# Interface chemistry of a nanobody designed against a winged helix-turn-helix protein

The target is a bacterial winged helix-turn-helix domain-containing protein.

Target sequence: MPNLVFTPVPHGTVYDAKILSFCYYQAHKVSEIAEYLGVSDSTYFRKQVLENLAENQYLERSKVLRAVYYKTNPKMVRIQ

Starting nanobody, numbered sequentially rather than by an antibody scheme: EVQLVESGGGLVQAGGSLRLSCVASGINIEDYVMAWYRQPPGNERDWVATIFETTTNYADSVKGRFTVSRDNAKNTLYLQMNSLEPEDTATYYCWDFSNDIWGQGTLVTVSS

Predicted starting complex, target first:
């Protein structure tokens, strides 16, 4: 997984860097991201962590067959 | 060659306003993540604001007082600074995060 540089995330969390690296080459479902991080797929995780990153354009949100996916926006990061 | 040139700095009294400009050449700023940083005397550079497309983000210390914007036709990034405080005294830098290019800076001095 790549080591990434990005600008400060408003209301960011300790998970931000791992999420962005994990989703850089491939979009992932919320459940896959939660499993990778070892956290619960909770309302807090979805809203305060993932939606925060997407609202600030660090993640691109998409919907495929009613599942929500996130992929790192390559314009918002650089590979170190 | 990519260049970023800041202007609009100067001496202003506390409570005043200034508008900084950053004119870019060699790139279209519309396509990139752009930011303002500032370096207070004797300190490290601190993040001020970021803009990408229509998304803007601000450091807590400036939120509600500063506004980042751009004019794509003029290829210019702006920082509108209102309700200035002595703690806002710094050299302000424009940064093209995407290409990792910095301007040379413009000095803002806020007197009490």

All structures and outcomes described here are computational predictions, not laboratory measurements.

## CDR2 and the surface around target Q57 and K75

The first variant applies F52→T + S98→Q to the starting design, the initial reference. Binder F52 lies against target Q57, K75 and M76, with a backbone hydrogen bond to Q57, while S98 grazes target K75 and R78. The pair is expected to reduce affinity and is discarded. T52 reaches only target M76 and Q98 adds nothing, suggesting that threonine is too small to cover this patch.

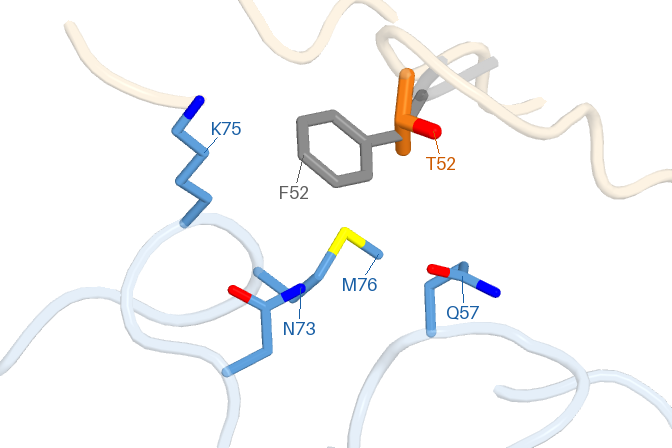
F52→T near target Q57, K75 and M76, with the old side chain gray, the new one orange and target residues blue. These views use one predicted model apiece and draw its polar contacts as dashes; only those that persist from model to model count as bonds in the text.

F52→Y + N57→G + S98→N revisits both positions and removes a binder asparagine that touches target P10 and hydrogen-bonds to target N56. This combination is expected to enhance affinity and becomes the reference. Y52 preserves the phenylalanine's contacts, G57 gives up its predecessor's bond, and N98 bonds to the backbone of target K75. Binder D31, T50 and K63 gain hydrogen bonds to target K75, T7 and H11, respectively. Added polar contacts around a retained ring may explain the gain, although no edit is isolated.

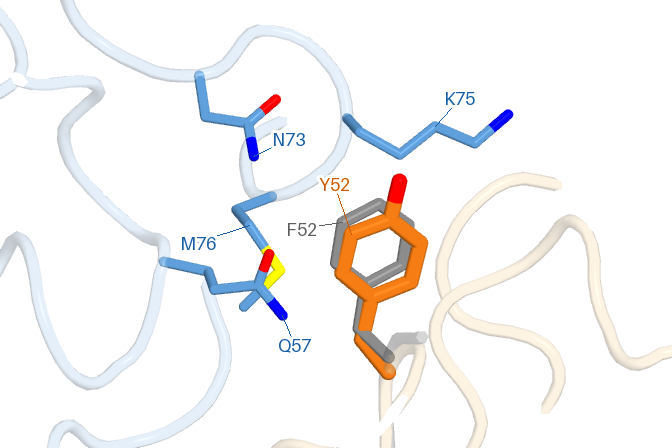
F52→Y beside target Q57, N73, K75 and M76.

In D31→E + E53→G, the original aspartate makes a backbone hydrogen bond to target K75, and the original glutamate brushes target Q57. Reduced affinity is expected, so the reference stands. E31 keeps the bond, while G53 has no stable contact. These small differences leave the result largely unexplained, though glycine may loosen CDR2.

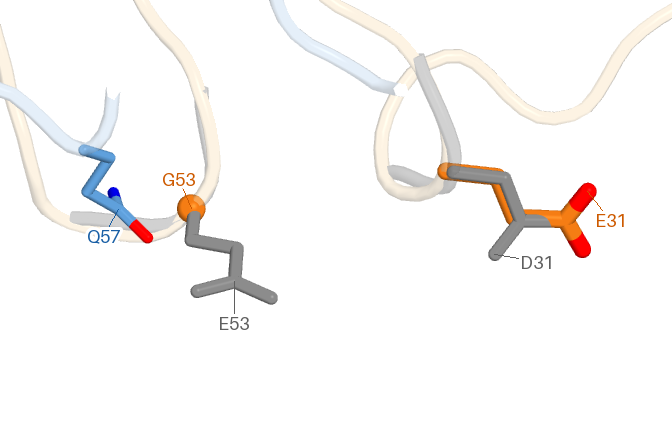
D31→E + E53→G, shown with target Q57.

## CDR3 position 97 and the surrounding loops

Y32→W + Y58→W + F97→D alters three binder aromatics. Y32 and Y58 only skim target K75 and P10, respectively, whereas F97 nestles among target V5, F6, T7, M76, V77 and R78, with a backbone hydrogen bond to R78. The variant is expected to reduce affinity sharply and is dropped. It cannot be placed reliably on the target. A charge in the largely nonpolar site of F97 is a plausible cause.

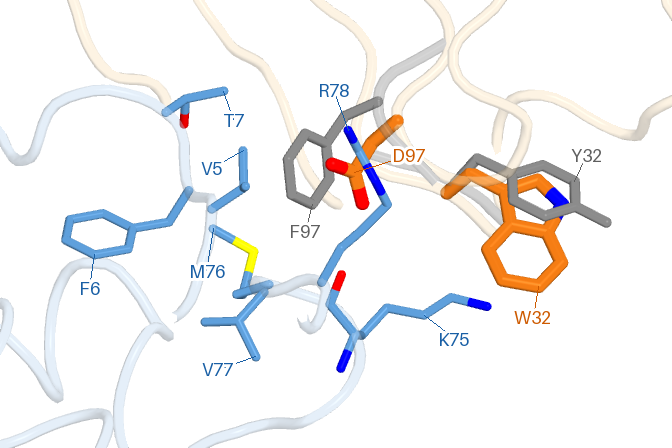
F97→D + Y32→W, overlaid on the reference pose near target V5–T7 and K75–R78.

T55→Q + F97→V replaces the same ring along with a threonine that rests on target N56 and Q57 and hydrogen-bonds to the latter. A large reduction in affinity is expected, and neither edit is kept. Binder Q55 touches target Q57 and bonds to the backbone of target E55. V97 retains the backbone bond but none of the ring's packing, so nonpolar character without sufficient size appears inadequate.

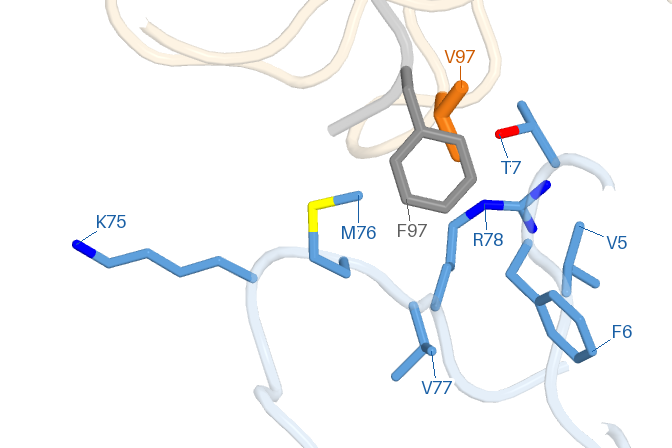
F97→V among target V5–T7 and K75–R78.

Next, Y32→E + Y52→L + F97→Y changes the light contact with target K75, the ring on target Q57, K75 and M76, and the nestled phenylalanine. These edits are expected to reduce affinity greatly and are set aside. No dependable binding geometry emerges, so the effects of the added charge, lost ring and extra hydroxyl cannot be separated.

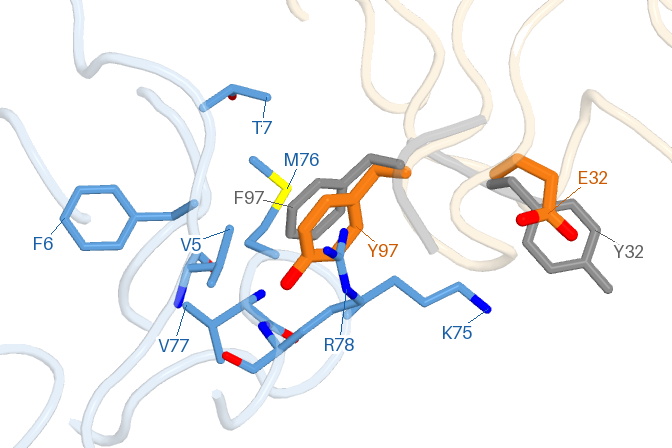
F97→Y + Y32→E, superimposed on the reference pose beside target V5–T7 and K75–R78.

E53→Y + F97→Y pairs the same CDR3 edit with one at a residue that scarcely reaches target Q57. Here too the edits are expected to reduce affinity steeply, leaving the reference unchanged. The modelled complex is again uncertain. Both tyrosine variants suggest that position 97 has little room for a hydroxyl, but neither tests it alone.

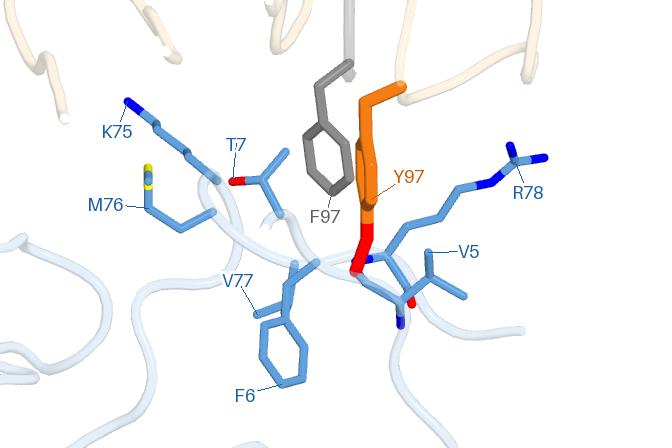
F97→Y with target V5–T7 and K75–R78.

## Contacts near target T7, M76 and R78

V33→Y + T50→Q enlarges a valine lying against target K75 and M76 and a threonine that touches and hydrogen-bonds to target T7. The expected result is greatly reduced affinity, and the variant is not retained. With no trustworthy arrangement to inspect, crowding by the longer side chains is only a possibility.

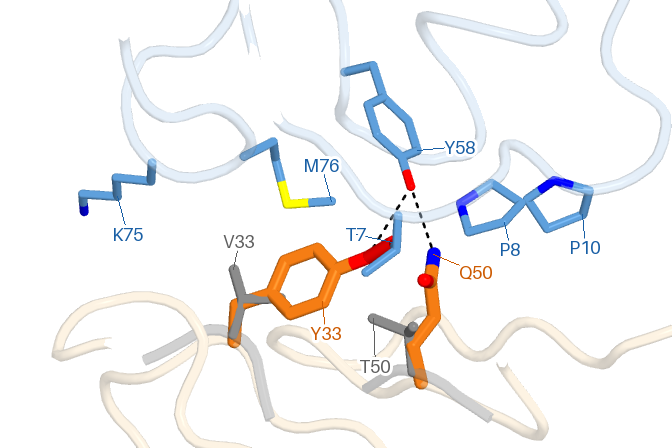
V33→Y + T50→Q near target T7, P8, P10, K75 and M76.

N28→T + W95→Y combines a position lacking stable target contact with a tryptophan at the fringe of target T7 and R78. Enhanced affinity is expected, and both edits enter the reference. T28 remains uninvolved, while Y95 hydrogen-bonds to target R78. Binder T50 loses its packing on target T7, and binder K63 its bond to target H11. A hydroxyl able to accept a bond from arginine probably outweighs these losses, although T28 could contribute indirectly.

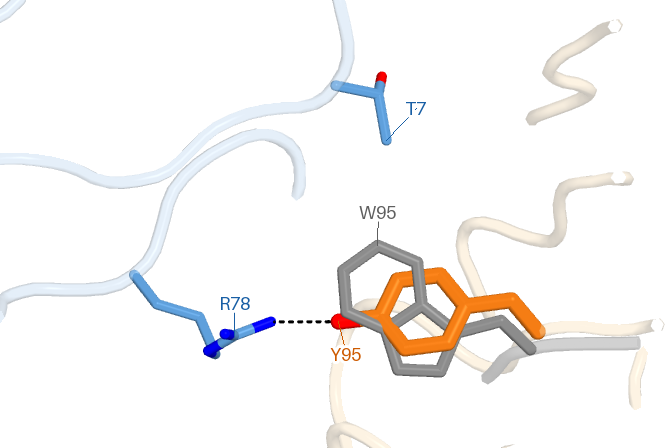
W95→Y beside target T7 and R78.

Y52→E + F97→V + N98→H replaces the rings that both touch target M76, plus the asparagine bonded to the backbone of target K75. Together they are expected to reduce affinity severely, and none is adopted. The binder's placement is unresolved. The loss is consistent with earlier variants that removed either ring.

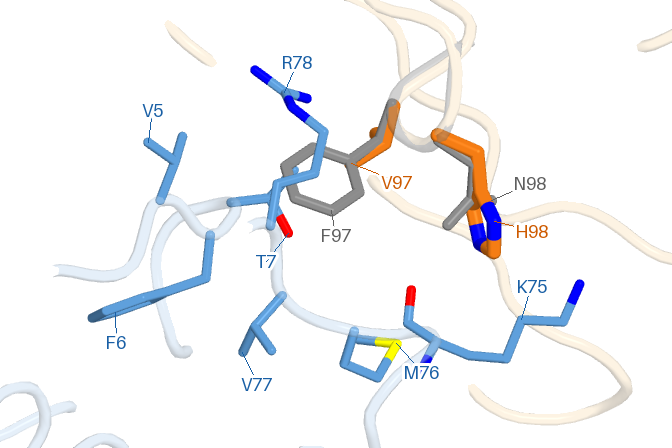
F97→V + N98→H, laid onto the reference pose near target V5–T7 and K75–R78.

## The margins of CDR1 and CDR2

I29→L changes a CDR1 residue with no persistent target contact. Affinity is expected to stay about the same, and the reference keeps isoleucine. Leucine likewise stays clear of the target, as befits an exchange of similar nonpolar residues outside the interface.

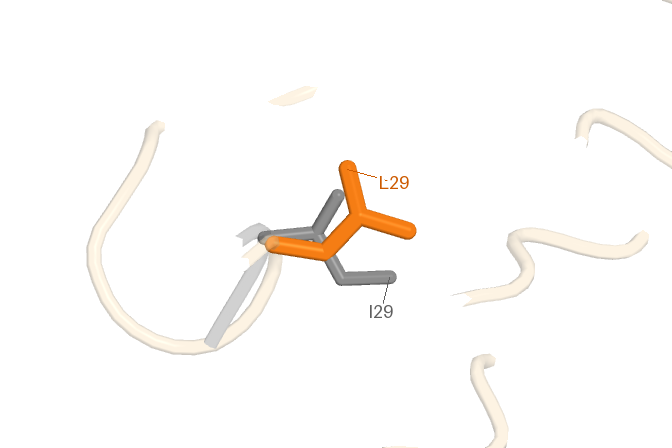
I29→L, with no target residue close enough to draw.

Y58→L removes a binder ring that grazes target P10. Little change in affinity is expected, and the edit is not carried forward. Leucine keeps the same faint contact, which suggests that an aromatic ring is unnecessary here.

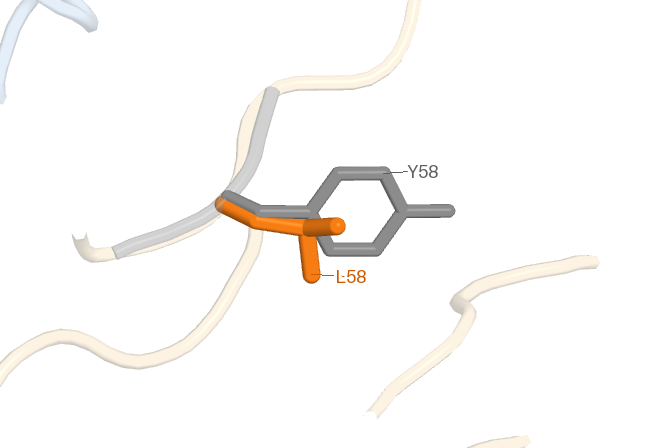
The binder edit Y58→L, with no target residue in view.

T56→I replaces a binder threonine that lightly touches target N56. The edit is expected to enhance affinity and joins the reference. Isoleucine makes no lasting target contact, so the interface does not explain the gain. An effect on the shape of CDR2 is conceivable.

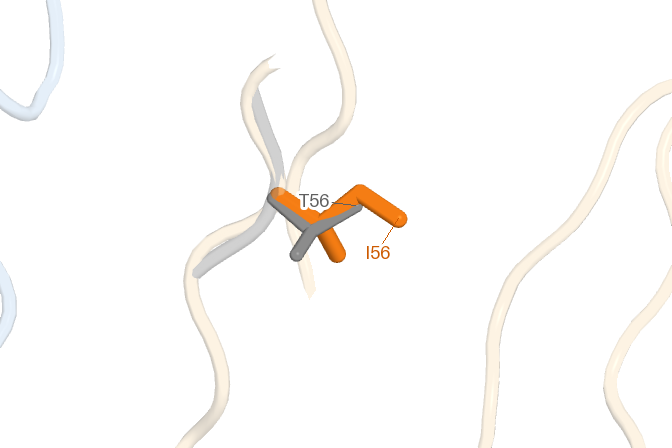
T56→I, with no target residue within drawing distance.

Y58→D returns to the binder tyrosine at the edge of target P10. Aspartate is expected to reduce affinity, so tyrosine stays. Even the faint contact disappears. Since leucine is tolerated, the position may favor some nonpolar bulk over a short, charged group.

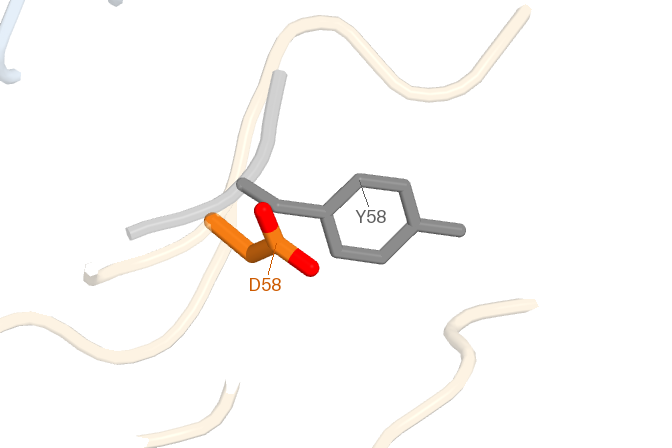
The binder edit Y58→D, shown without target residues.

## Binder partners of target R78, K75 and Q57

D31→Q + Y95→E affects the residue with a backbone hydrogen bond to target K75 and the tyrosine bonded to target R78. The variant is expected to reduce affinity and is not kept. Q31 preserves its bond, as a backbone interaction allows, but E95 only skirts target T7 and R78. Glutamate apparently is not positioned to form a salt bridge with the arginine.

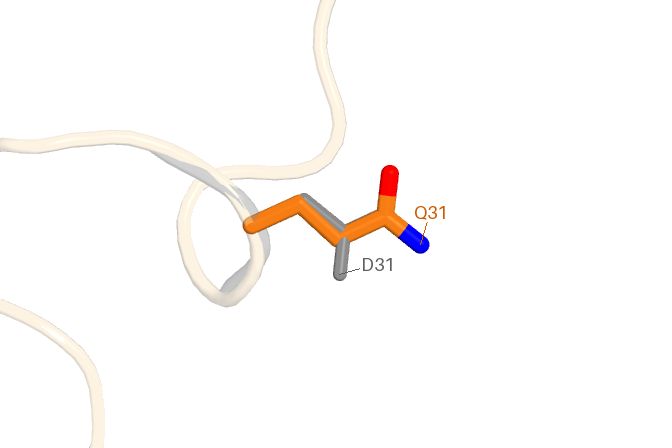
D31→Q, with no target residue near enough to show.

Y95→D changes that partner of target R78 on its own. A large reduction in affinity is expected, and the reference retains tyrosine. D95 has no stable target contact, and binder V33, W47 and T55 lose packing on target M76, P10 and Q57, respectively. Taken with the tryptophan and glutamate variants, this suggests that reach and a well-placed hydroxyl matter more than opposite charge.

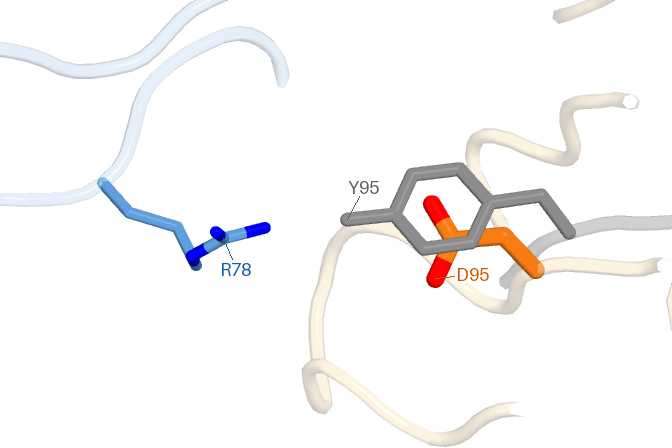
Y95→D with target R78.

V33→I adds one carbon to the side chain resting on target K75 and M76. This is expected to reduce affinity greatly, so valine remains. I33 packs only against target M76, and binder D31 loses its backbone bond to target K75. The site seems closely fitted to valine, which also agrees with the earlier variant containing V33→Y.

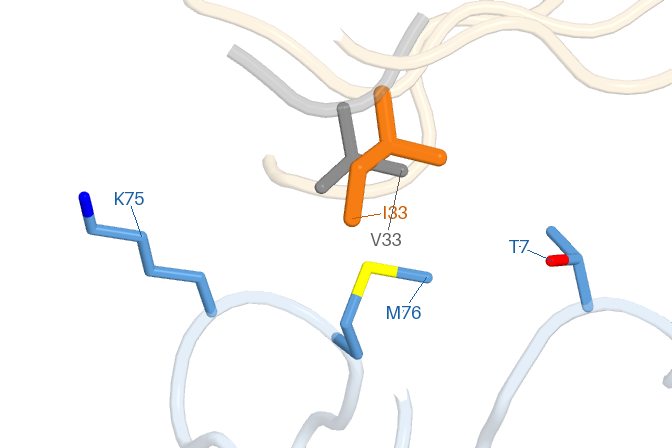
V33→I near target T7, K75 and M76.

T55→Y + D100→I replaces the threonine bonded to target Q57 and an aspartate that forms a salt bridge with target R78. The pair is expected to reduce affinity and is discarded. Y55 bonds to target N56 and lies against target N56, Q57 and M76, while I100 touches R78 without the charge pairing. Binder Y52 loses its hold on target Q57, and Y95 its bond to R78. The new packing probably fails to repay these losses.

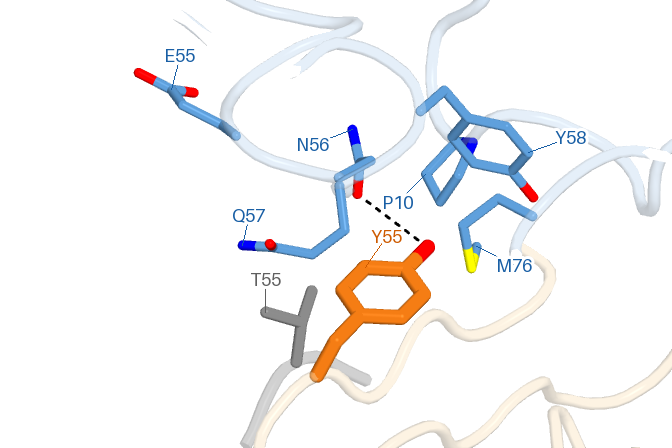
T55→Y beside target N56, Q57 and M76.

## The interface as a whole

The best design carries N28→T + F52→Y + T56→I + N57→G + W95→Y + S98→N, which together are expected to enhance affinity greatly over the start.

Final sequence: EVQLVESGGGLVQAGGSLRLSCVASGITIEDYVMAWYRQPPGNERDWVATIYETTIGYADSVKGRFTVSRDNAKNTLYLQMNSLEPEDTATYYCYDFNNDIWGQGTLVTVSS

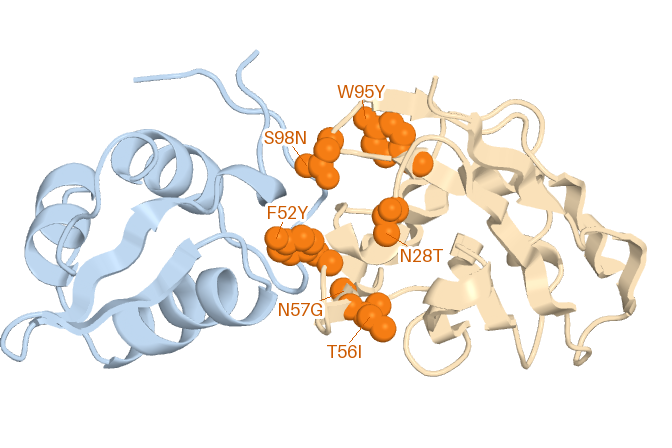
The final complex, with the target pale blue, the binder pale orange and side chains that differ from the start as orange spheres.

The predictions favor a binder built around aromatic packing: phenylalanine at 97, between target V5–T7 and M76–R78, and a ring such as tyrosine at 52, across target Q57, K75 and M76. A compact valine at 33 and framework W47, on target P8 and P10, complete this surface.

Around it, they favor well-placed polar groups. Binder Y95 and D100 engage target R78, N98 and the backbone of D31 engage target K75, and threonines at 50 and 55 bond to target T7 and Q57. Isoleucine is preferred to threonine at 56, for unclear reasons.

Single edits argue against enlarging binder position 33 or placing aspartate at 58 or 95. Combined edits, with less certain attribution, argue against replacing F97, removing the ring at 52 or giving up the salt bridge at 100.